Student: What is the target, and where is its site?

Tutor: It is a bacterial DUF5615 domain-containing protein, and the site spans helices and neighbouring loops. All structures and binding effects here are computed, not measured.

Student: The target sequence is: MKLLFDHNLSPRLVDRLADMYPNSQHLFLISLDQADDLTVWEYARQSGFTVVTRDADFNELSILRGFPPKVIWIRYGNCSTRQIEEILRSHVEDIQAFDKNPDLGVLTLY

The starting antibody Fv, numbered sequentially along each chain, is: VH: QVQLQESGPGLVKPSQTLSLTCSFSGFSLSDPADQAGWIRQPSGKGLEWLAHITFIDYTLYNPSLKSRLTISKDTSKNQVSLKITSVTAADTAVYFCAHIGGNTGGFDYWGQGTLVTVSS VL: DIQMTQSTSSLSASVGDRVTITCRASQSIRGYLNWYQQKPGKAVKLLIYYSDLLASGVPSRFSGSGSGTDYTLTISSLQQEDFATYFCQQGYGGTWTFGQGTKLEIK

In silico complex, binder last:
Amino acid sequence: MKLLFDHNLSPRLVDRLADMYPNSQHLFLISLDQADDLTVWEYARQSGFTVVTRDADFNELSILRGFPPKVIWIRYGNCSTRQIEEILRSHVEDIQAFDKNPDLGVLTLY
Amino acid sequence: QVQLQESGPGLVKPSQTLSLTCSFSGFSLSDPADQAGWIRQPSGKGLEWLAHITFIDYTLYNPSLKSRLTISKDTSKNQVSLKITSVTAADTAVYFCAHIGGNTGGFDYWGQGTLVTVSS
Amino acid sequence: DIQMTQSTSSLSASVGDRVTITCRASQSIRGYLNWYQQKPGKAVKLLIYYSDLLASGVPSRFSGSGSGTDYTLTISSLQQEDFATYFCQQGYGGTWTFGQGTKLEIK
């Protein structure tokens, strides 16, 4: 499973999580950080990413357009990058089960 | 082994269109992580970003020059091209092609550059 | 456009010195700042990306720091091969702009 981090999350997560989520990416690193959400959605679909976001907008896109891509929606309150990293590490079994589930498009973490 | 090589006309007359081609190896613009772009440097001056292009043809342009710039790619030939319309003496510079790697988000490999002179 | 200012255009130092080059943005760029090295006759080299991450193959004597509008490149022990011009570049906001460069001259 490879993750695509949106602009509200740090590019440092790509390297920090490479042991657990190899081949992950951040929108800034591929010059899509200013692209509209539909452009990002189509890129993630074509490239096989699971979108990781703090925004409701990708959950709304999942409802309207379906999946893939799947979405991990981080709804924890104010979080540092280290805390986001720990959330994704501690939920790895839930995330793996979510990835294999053909009926779920959004996993909410809170 | 990422390598890039610029090809250009050397001399262009004012008001004409400047066309540049970059041939590259060691990466492909069919890979979502890889991008290519153009930077220029007038003699004795700093670097100026012009444009870059992604796998999905999402393009970014220097807004001060956007009306005159067109970047395009030919993935089957491993080429990226830049056109600058209505050139003036201010467009005289060394033009660089460069790779943007998905692990850095910066210009991590550069060509040697090609001098373009705009002169009547 | 976000303007990038390198207040020092030329800097002289000796081999072994600690050197700091500064770069200021006209507004916050949230760490989206890269550093490059340009030498005559050589390809331009990426040194630092995202304010403080070292590019592949770059010696550990190079480091970056900063946040918001103020960023620095540090060379902890200057070597003969570090004679070059150094540029900062911001990638925030969908436009990319370079500072005017700082030429590092070795005494």

How do they meet?

Tutor: Heavy-chain Gln35 and His52 hydrogen-bond to target Ser31, while heavy-chain Pro32, Ile56 and Tyr58 together cover target Tyr43, Leu32 and Ala35. Light-chain Tyr32 and Tyr50 lie against target Pro11, and light-chain Asp52 forms a salt bridge with target Arg12.

Student: Do heavy-chain threonine 104 to tyrosine and light-chain glycine 93 to proline strengthen or weaken the modelled complex?

Tutor: They weaken it greatly in the prediction. The threonine, in CDR-H3, grazes target Phe28 and Leu29, and the glycine, in CDR-L3, grazes target Gln34. The variant has no reliable pose, so crowding or loop distortion is only a guess.

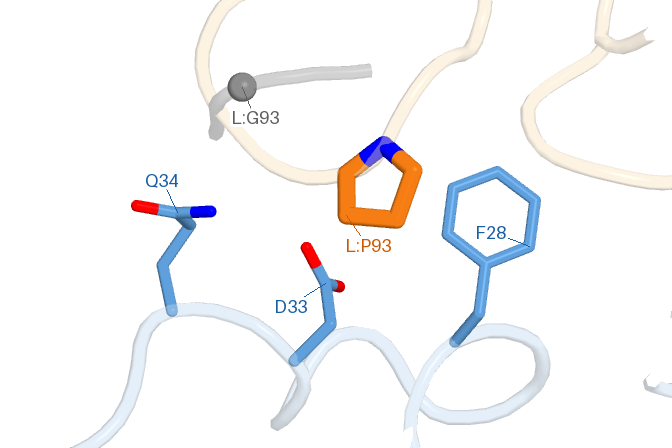
Light-chain glycine 93 to proline, old residue gray and new orange, with target Phe28, Asp33 and Gln34 in blue. These views use one predicted model apiece and draw its polar contacts as dashes; the text follows the consensus of the predictions, so the two can differ.

Student: Do light-chain tyrosine 50 to glutamate and tryptophan 96 to arginine weaken predicted binding?

Tutor: No, they are predicted to strengthen it, and this becomes the working design. In CDR-L2, the tyrosine simply rests against target Pro11 and Arg12. Glutamate keeps the Pro11 contact and makes a salt bridge and a backbone hydrogen bond with Arg12. Charge pairing plausibly helps, but position 96, which brushes target Ser31 before and after, may contribute too.

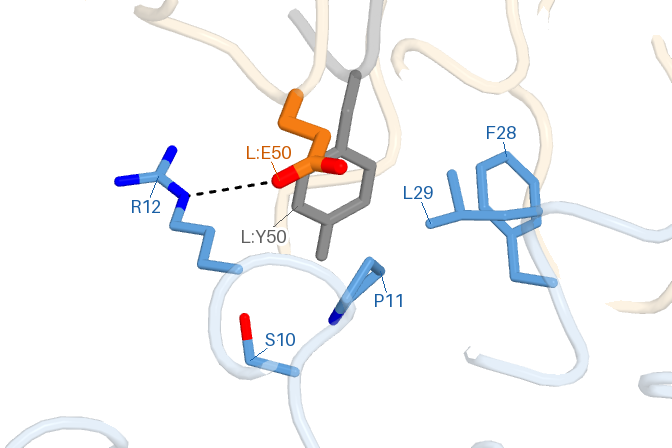
Light-chain tyrosine 50 to glutamate, with target Pro11 and Arg12.

Student: Any expected benefit from light-chain serine 51 to glutamine and arginine 96 to valine?

Tutor: None. The pair is a predicted liability. Position 51 skims target Arg12 either way, but valine loses the arginine's faint contact with target Ser31, and heavy-chain Leu60 leaves that serine too. Looser packing there may be the cost.

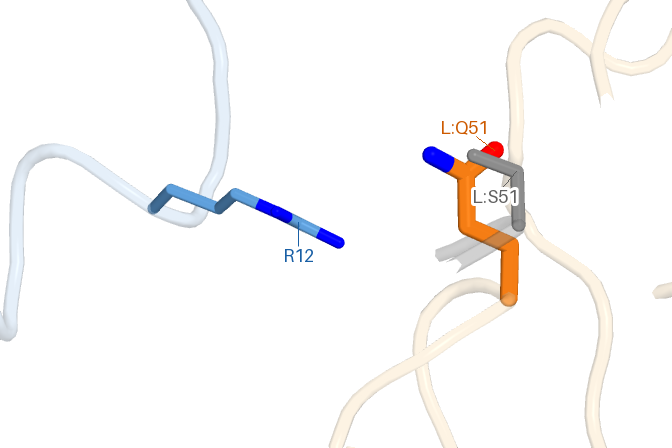
Light-chain serine 51 to glutamine, beside target Arg12.

Student: Assess whether light-chain arginine 30 to leucine and arginine 96 to leucine damage modelled binding.

Tutor: They do; predicted binding suffers badly, with no dependable pose. Arg30, in CDR-L1, has no lasting target contact and Arg96 only brushes target Ser31, so direct contacts don't explain the loss.

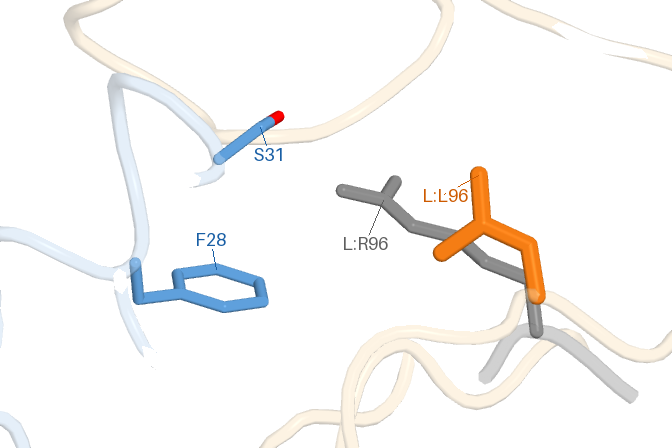
Light-chain arginine 96 to leucine, with target Phe28 and Ser31.

Student: Do light-chain glycine 91 to alanine and glycine 93 to lysine favour predicted binding or disfavour it?

Tutor: They favour it in the model, and both join the working design. The CDR-L3 glycines hardly reach the target, whereas alanine packs against target Phe28 and lysine against target Gln34. A methyl group suits an aromatic ring, and a long polar side chain suits glutamine, though neither mutation can be credited alone.

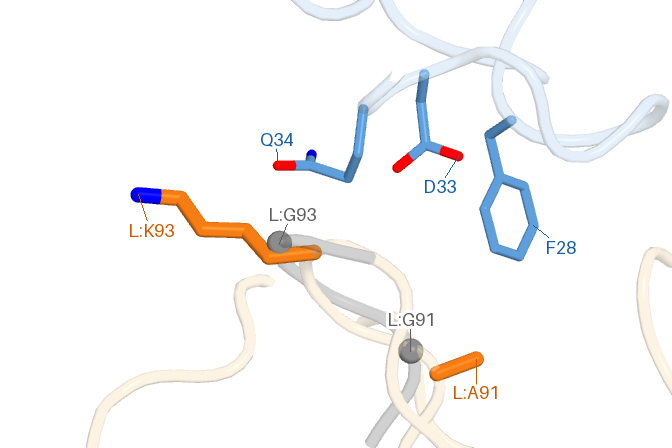
Light-chain glycine 91 to alanine and glycine 93 to lysine, with target Phe28, Asp33 and Gln34.

Student: Do heavy-chain histidine 52 to leucine and glycine 105 to glutamate strengthen or weaken the computed complex?

Tutor: They are predicted to weaken it severely, leaving no trustworthy pose. Leucine cannot make the histidine's hydrogen bond to target Ser31, and glutamate may force a charge against hydrophobic target Phe28 and Leu29, which the glycine just skirts.

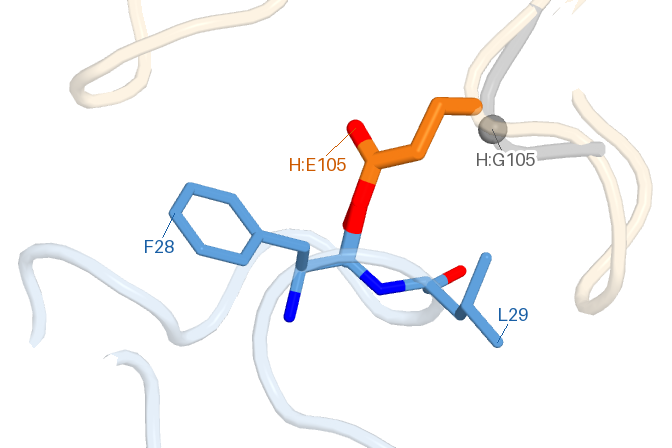
Heavy-chain glycine 105 to glutamate, with target Phe28 and Leu29.

Student: Do heavy-chain glutamine 35 to glutamate and glycine 101 to leucine weaken modelled binding?

Tutor: Yes, predicted binding falls sharply and the pose is uncertain. The glutamine, in CDR-H1, rests on target Ile30 and hydrogen-bonds to target Ser31 and the Leu29 backbone. Glutamate lacks its hydrogen-bond donor, while leucine may crowd Leu29, which the glycine only grazes.

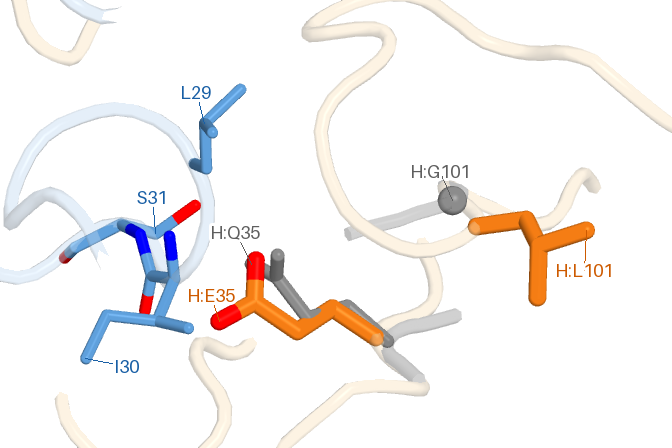
Heavy-chain glutamine 35 to glutamate and glycine 101 to leucine, overlaid on the earlier pose, with target Leu29, Ile30 and Ser31.

Student: Any expected benefit from light-chain glutamate 50 to tyrosine and lysine 93 to glycine?

Tutor: None; predicted binding is worse. These reversions give up glutamate's salt bridge and backbone hydrogen bond with target Arg12, and lysine's packing against target Gln34. New heavy-chain contacts with target Thr39, Tyr43 and Ser47 apparently don't compensate.

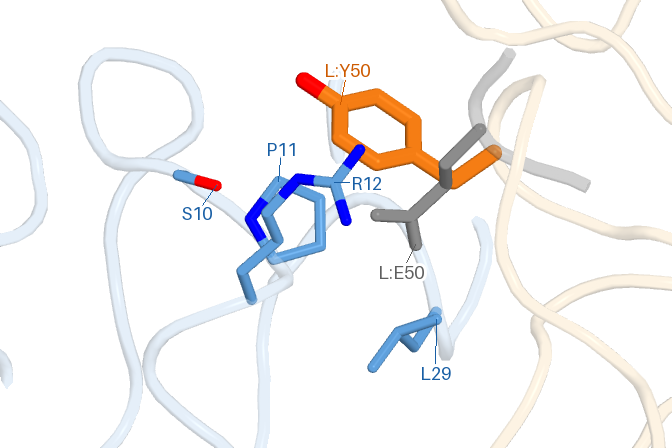
Light-chain glutamate 50 to tyrosine, with target Pro11 and Arg12.

Student: Assess whether light-chain lysine 93 to glycine and arginine 96 to tryptophan damage predicted binding.

Tutor: They do; computed binding suffers greatly. Packing against target Gln34 fades, position 96 no longer reaches target Ser31, and heavy-chain Pro32 leaves target Tyr43. Valine, leucine and tryptophan at 96 all appear in losing variants, suggesting arginine matters, although each comes with a second mutation.

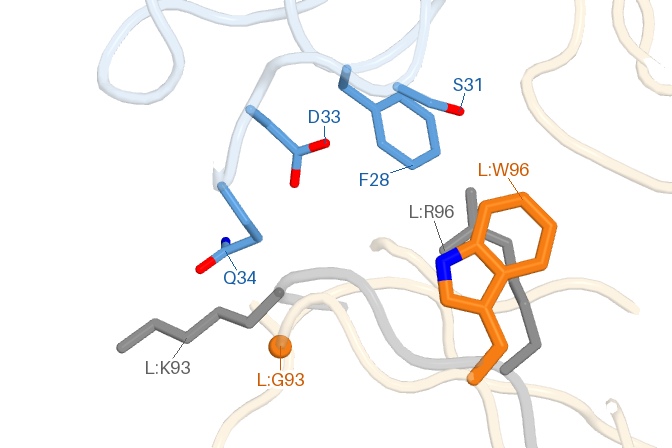
Light-chain lysine 93 to glycine and arginine 96 to tryptophan, with target Phe28, Ser31 and Gln34.

Student: Do heavy-chain histidine 52 to tyrosine and tyrosine 58 to aspartate favour modelled binding or disfavour it?

Tutor: They strongly disfavour it in the prediction, and no clear pose emerges. In CDR-H2, tyrosine may be too large to reproduce histidine's hydrogen bond to target Ser31. Aspartate puts a charge where a ring covers nonpolar target Leu32 and Ala35, probably a poor match.

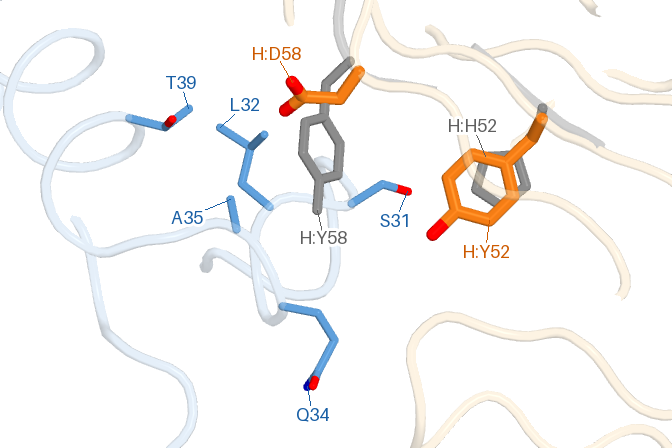
Heavy-chain histidine 52 to tyrosine and tyrosine 58 to aspartate, overlaid on the earlier pose, with target Ser31, Leu32 and Ala35.

Student: Do heavy-chain proline 32 to isoleucine and histidine 52 to threonine strengthen or weaken the predicted complex?

Tutor: They weaken it in the model. Isoleucine keeps proline's contact with target Tyr43 and adds target Phe49, but the shorter threonine loses the hydrogen bond to target Ser31. That loss may outweigh the extra packing, consistent with the other His52 replacements.

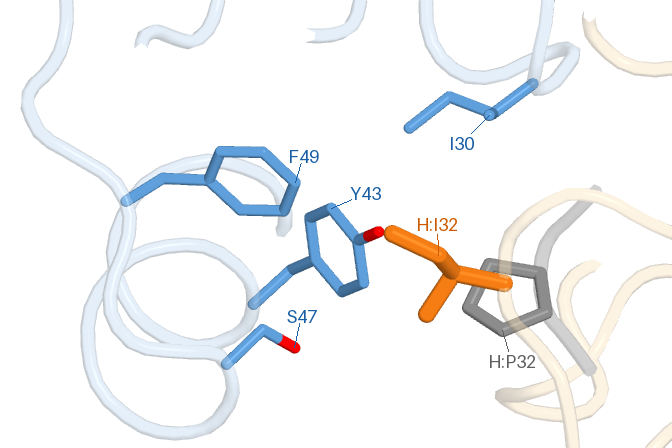
Heavy-chain proline 32 to isoleucine, with target Tyr43 and Phe49.

Student: Do heavy-chain glutamine 35 to leucine and light-chain leucine 53 to asparagine weaken computed binding?

Tutor: Yes, they are predicted to. The new leucine stays against target Ile30 but forfeits glutamine's hydrogen bonds, and asparagine largely loses the old leucine's packing against target Arg12. Either could be responsible.

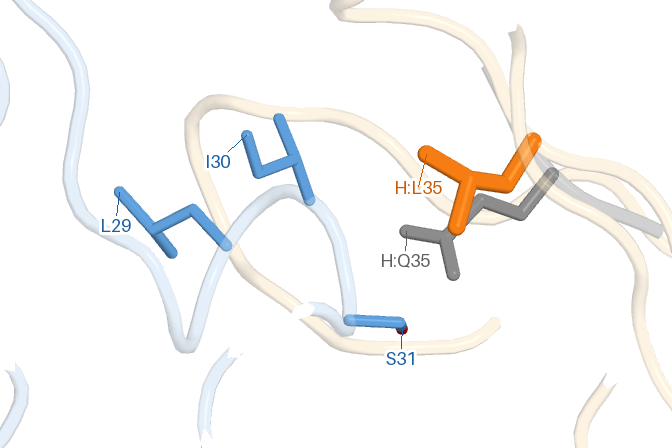
Heavy-chain glutamine 35 to leucine, with target Leu29, Ile30 and Ser31.

Student: Any expected benefit from heavy-chain aspartate 31 to asparagine and glutamine 35 to leucine?

Tutor: Yes, a predicted benefit, and both enter the working design. Position 31 has no steady target contact either way, and leucine again keeps only the hydrophobic contact with target Ile30. Elsewhere, heavy-chain Pro32 gains a backbone hydrogen bond to target Tyr43 and packing against target Ser47, and heavy-chain Ile56 reaches target Thr39. Glutamine's hydrogen bonds thus look dispensable. The contrast with the previous variant may reflect keeping light-chain Leu53, removing the aspartate's charge, or both.

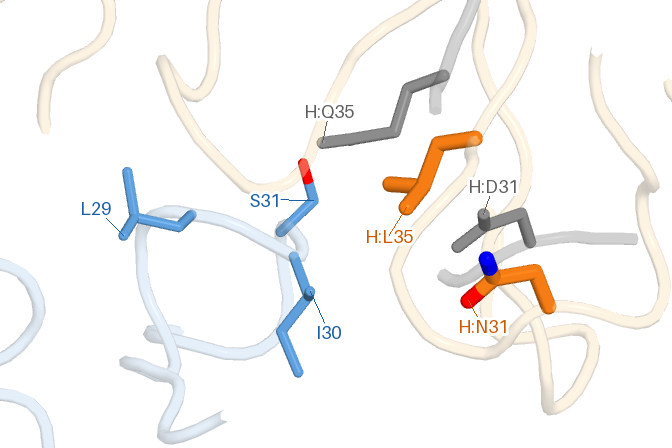
Heavy-chain aspartate 31 to asparagine and glutamine 35 to leucine, with target Leu29, Ile30 and Ser31.

Student: Assess whether heavy-chain glycine 105 to tyrosine and light-chain glutamate 50 to lysine damage modelled binding.

Tutor: They do; predicted binding suffers heavily, without a credible pose. Lysine would replace the salt bridge to target Arg12 with repulsion, and tyrosine may not fit where glycine skims target Leu29.

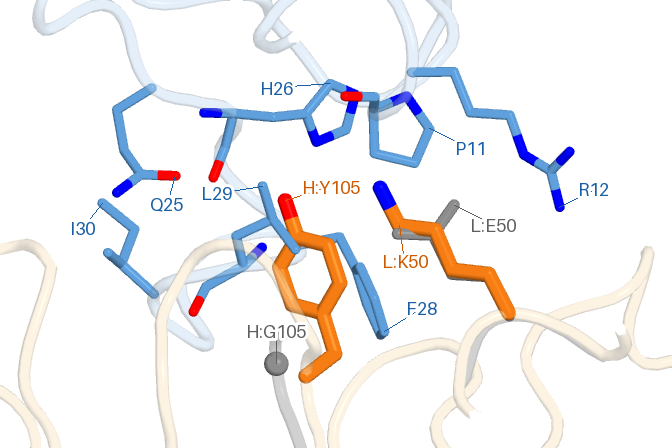
Heavy-chain glycine 105 to tyrosine and light-chain glutamate 50 to lysine, overlaid on the earlier pose, with target Arg12, Phe28 and Leu29.

Student: Do heavy-chain tyrosine 58 to histidine and threonine 104 to aspartate favour predicted binding or disfavour it?

Tutor: They greatly disfavour it in the model, and the pose is unresolved. Histidine offers less hydrophobic surface than tyrosine to target Leu32, Ala35 and Thr39. Aspartate brings charge where threonine grazes target Phe28 and Leu29. Either might hurt.

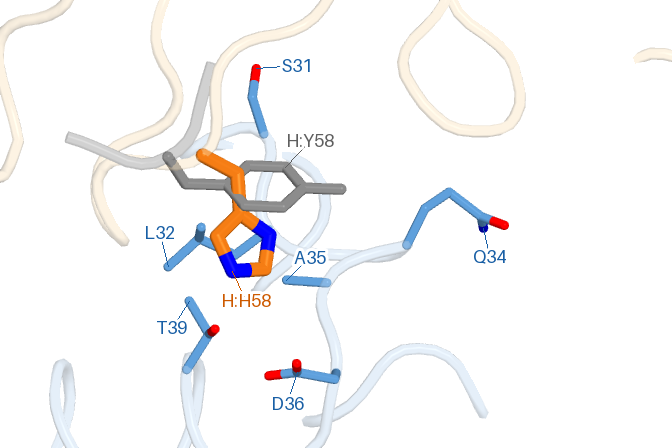
Heavy-chain tyrosine 58 to histidine, overlaid on the earlier pose, with target Leu32, Ala35 and Thr39.

Student: Which design is best overall?

Tutor: The working design, carrying heavy-chain Asn31 and Leu35 and light-chain Glu50, Ala91, Lys93 and Arg96. Its interface is confidently modelled, and it is predicted to bind far better than the starting Fv. Its sequence is: VH: QVQLQESGPGLVKPSQTLSLTCSFSGFSLSNPADLAGWIRQPSGKGLEWLAHITFIDYTLYNPSLKSRLTISKDTSKNQVSLKITSVTAADTAVYFCAHIGGNTGGFDYWGQGTLVTVSS VL: DIQMTQSTSSLSASVGDRVTITCRASQSIRGYLNWYQQKPGKAVKLLIYESDLLASGVPSRFSGSGSGTDYTLTISSLQQEDFATYFCQQAYKGTRTFGQGTKLEIK

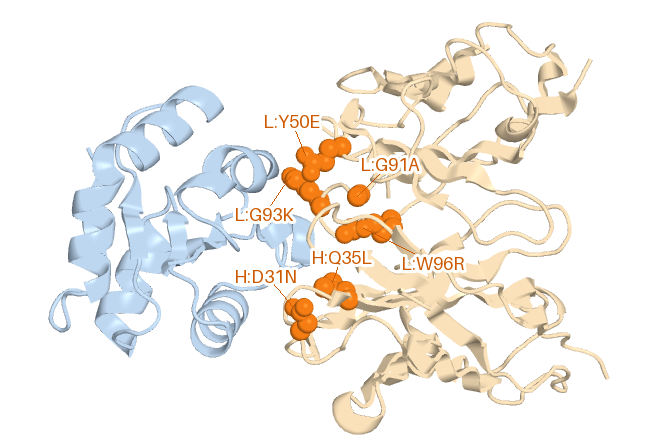
The whole final complex, target pale blue and binder pale orange, with side chains that differ from the start as orange spheres.

Student: What does this target want from a binder?

Tutor: The predictions favour acidic side chains at light-chain 50 and 52 around target Arg12, with light-chain Leu53 alongside. They favour hydrogen-bonding partners for target Ser31, supplied in the best design by heavy-chain His52 and light-chain Arg96. They also favour nonpolar or aromatic packing from heavy-chain Pro32, Leu35, Ile56 and Tyr58 across target Ile30, Leu32 and Tyr43, with small light-chain Ala91 on target Phe28 and long light-chain Lys93 on target Gln34.

The evidence comes from paired mutations, but it argues against a positive charge at light-chain 50, replacing light-chain Arg96 or heavy-chain His52, smaller polar residues at heavy-chain 58, and bulk or charge at heavy-chain 101, 104 and 105.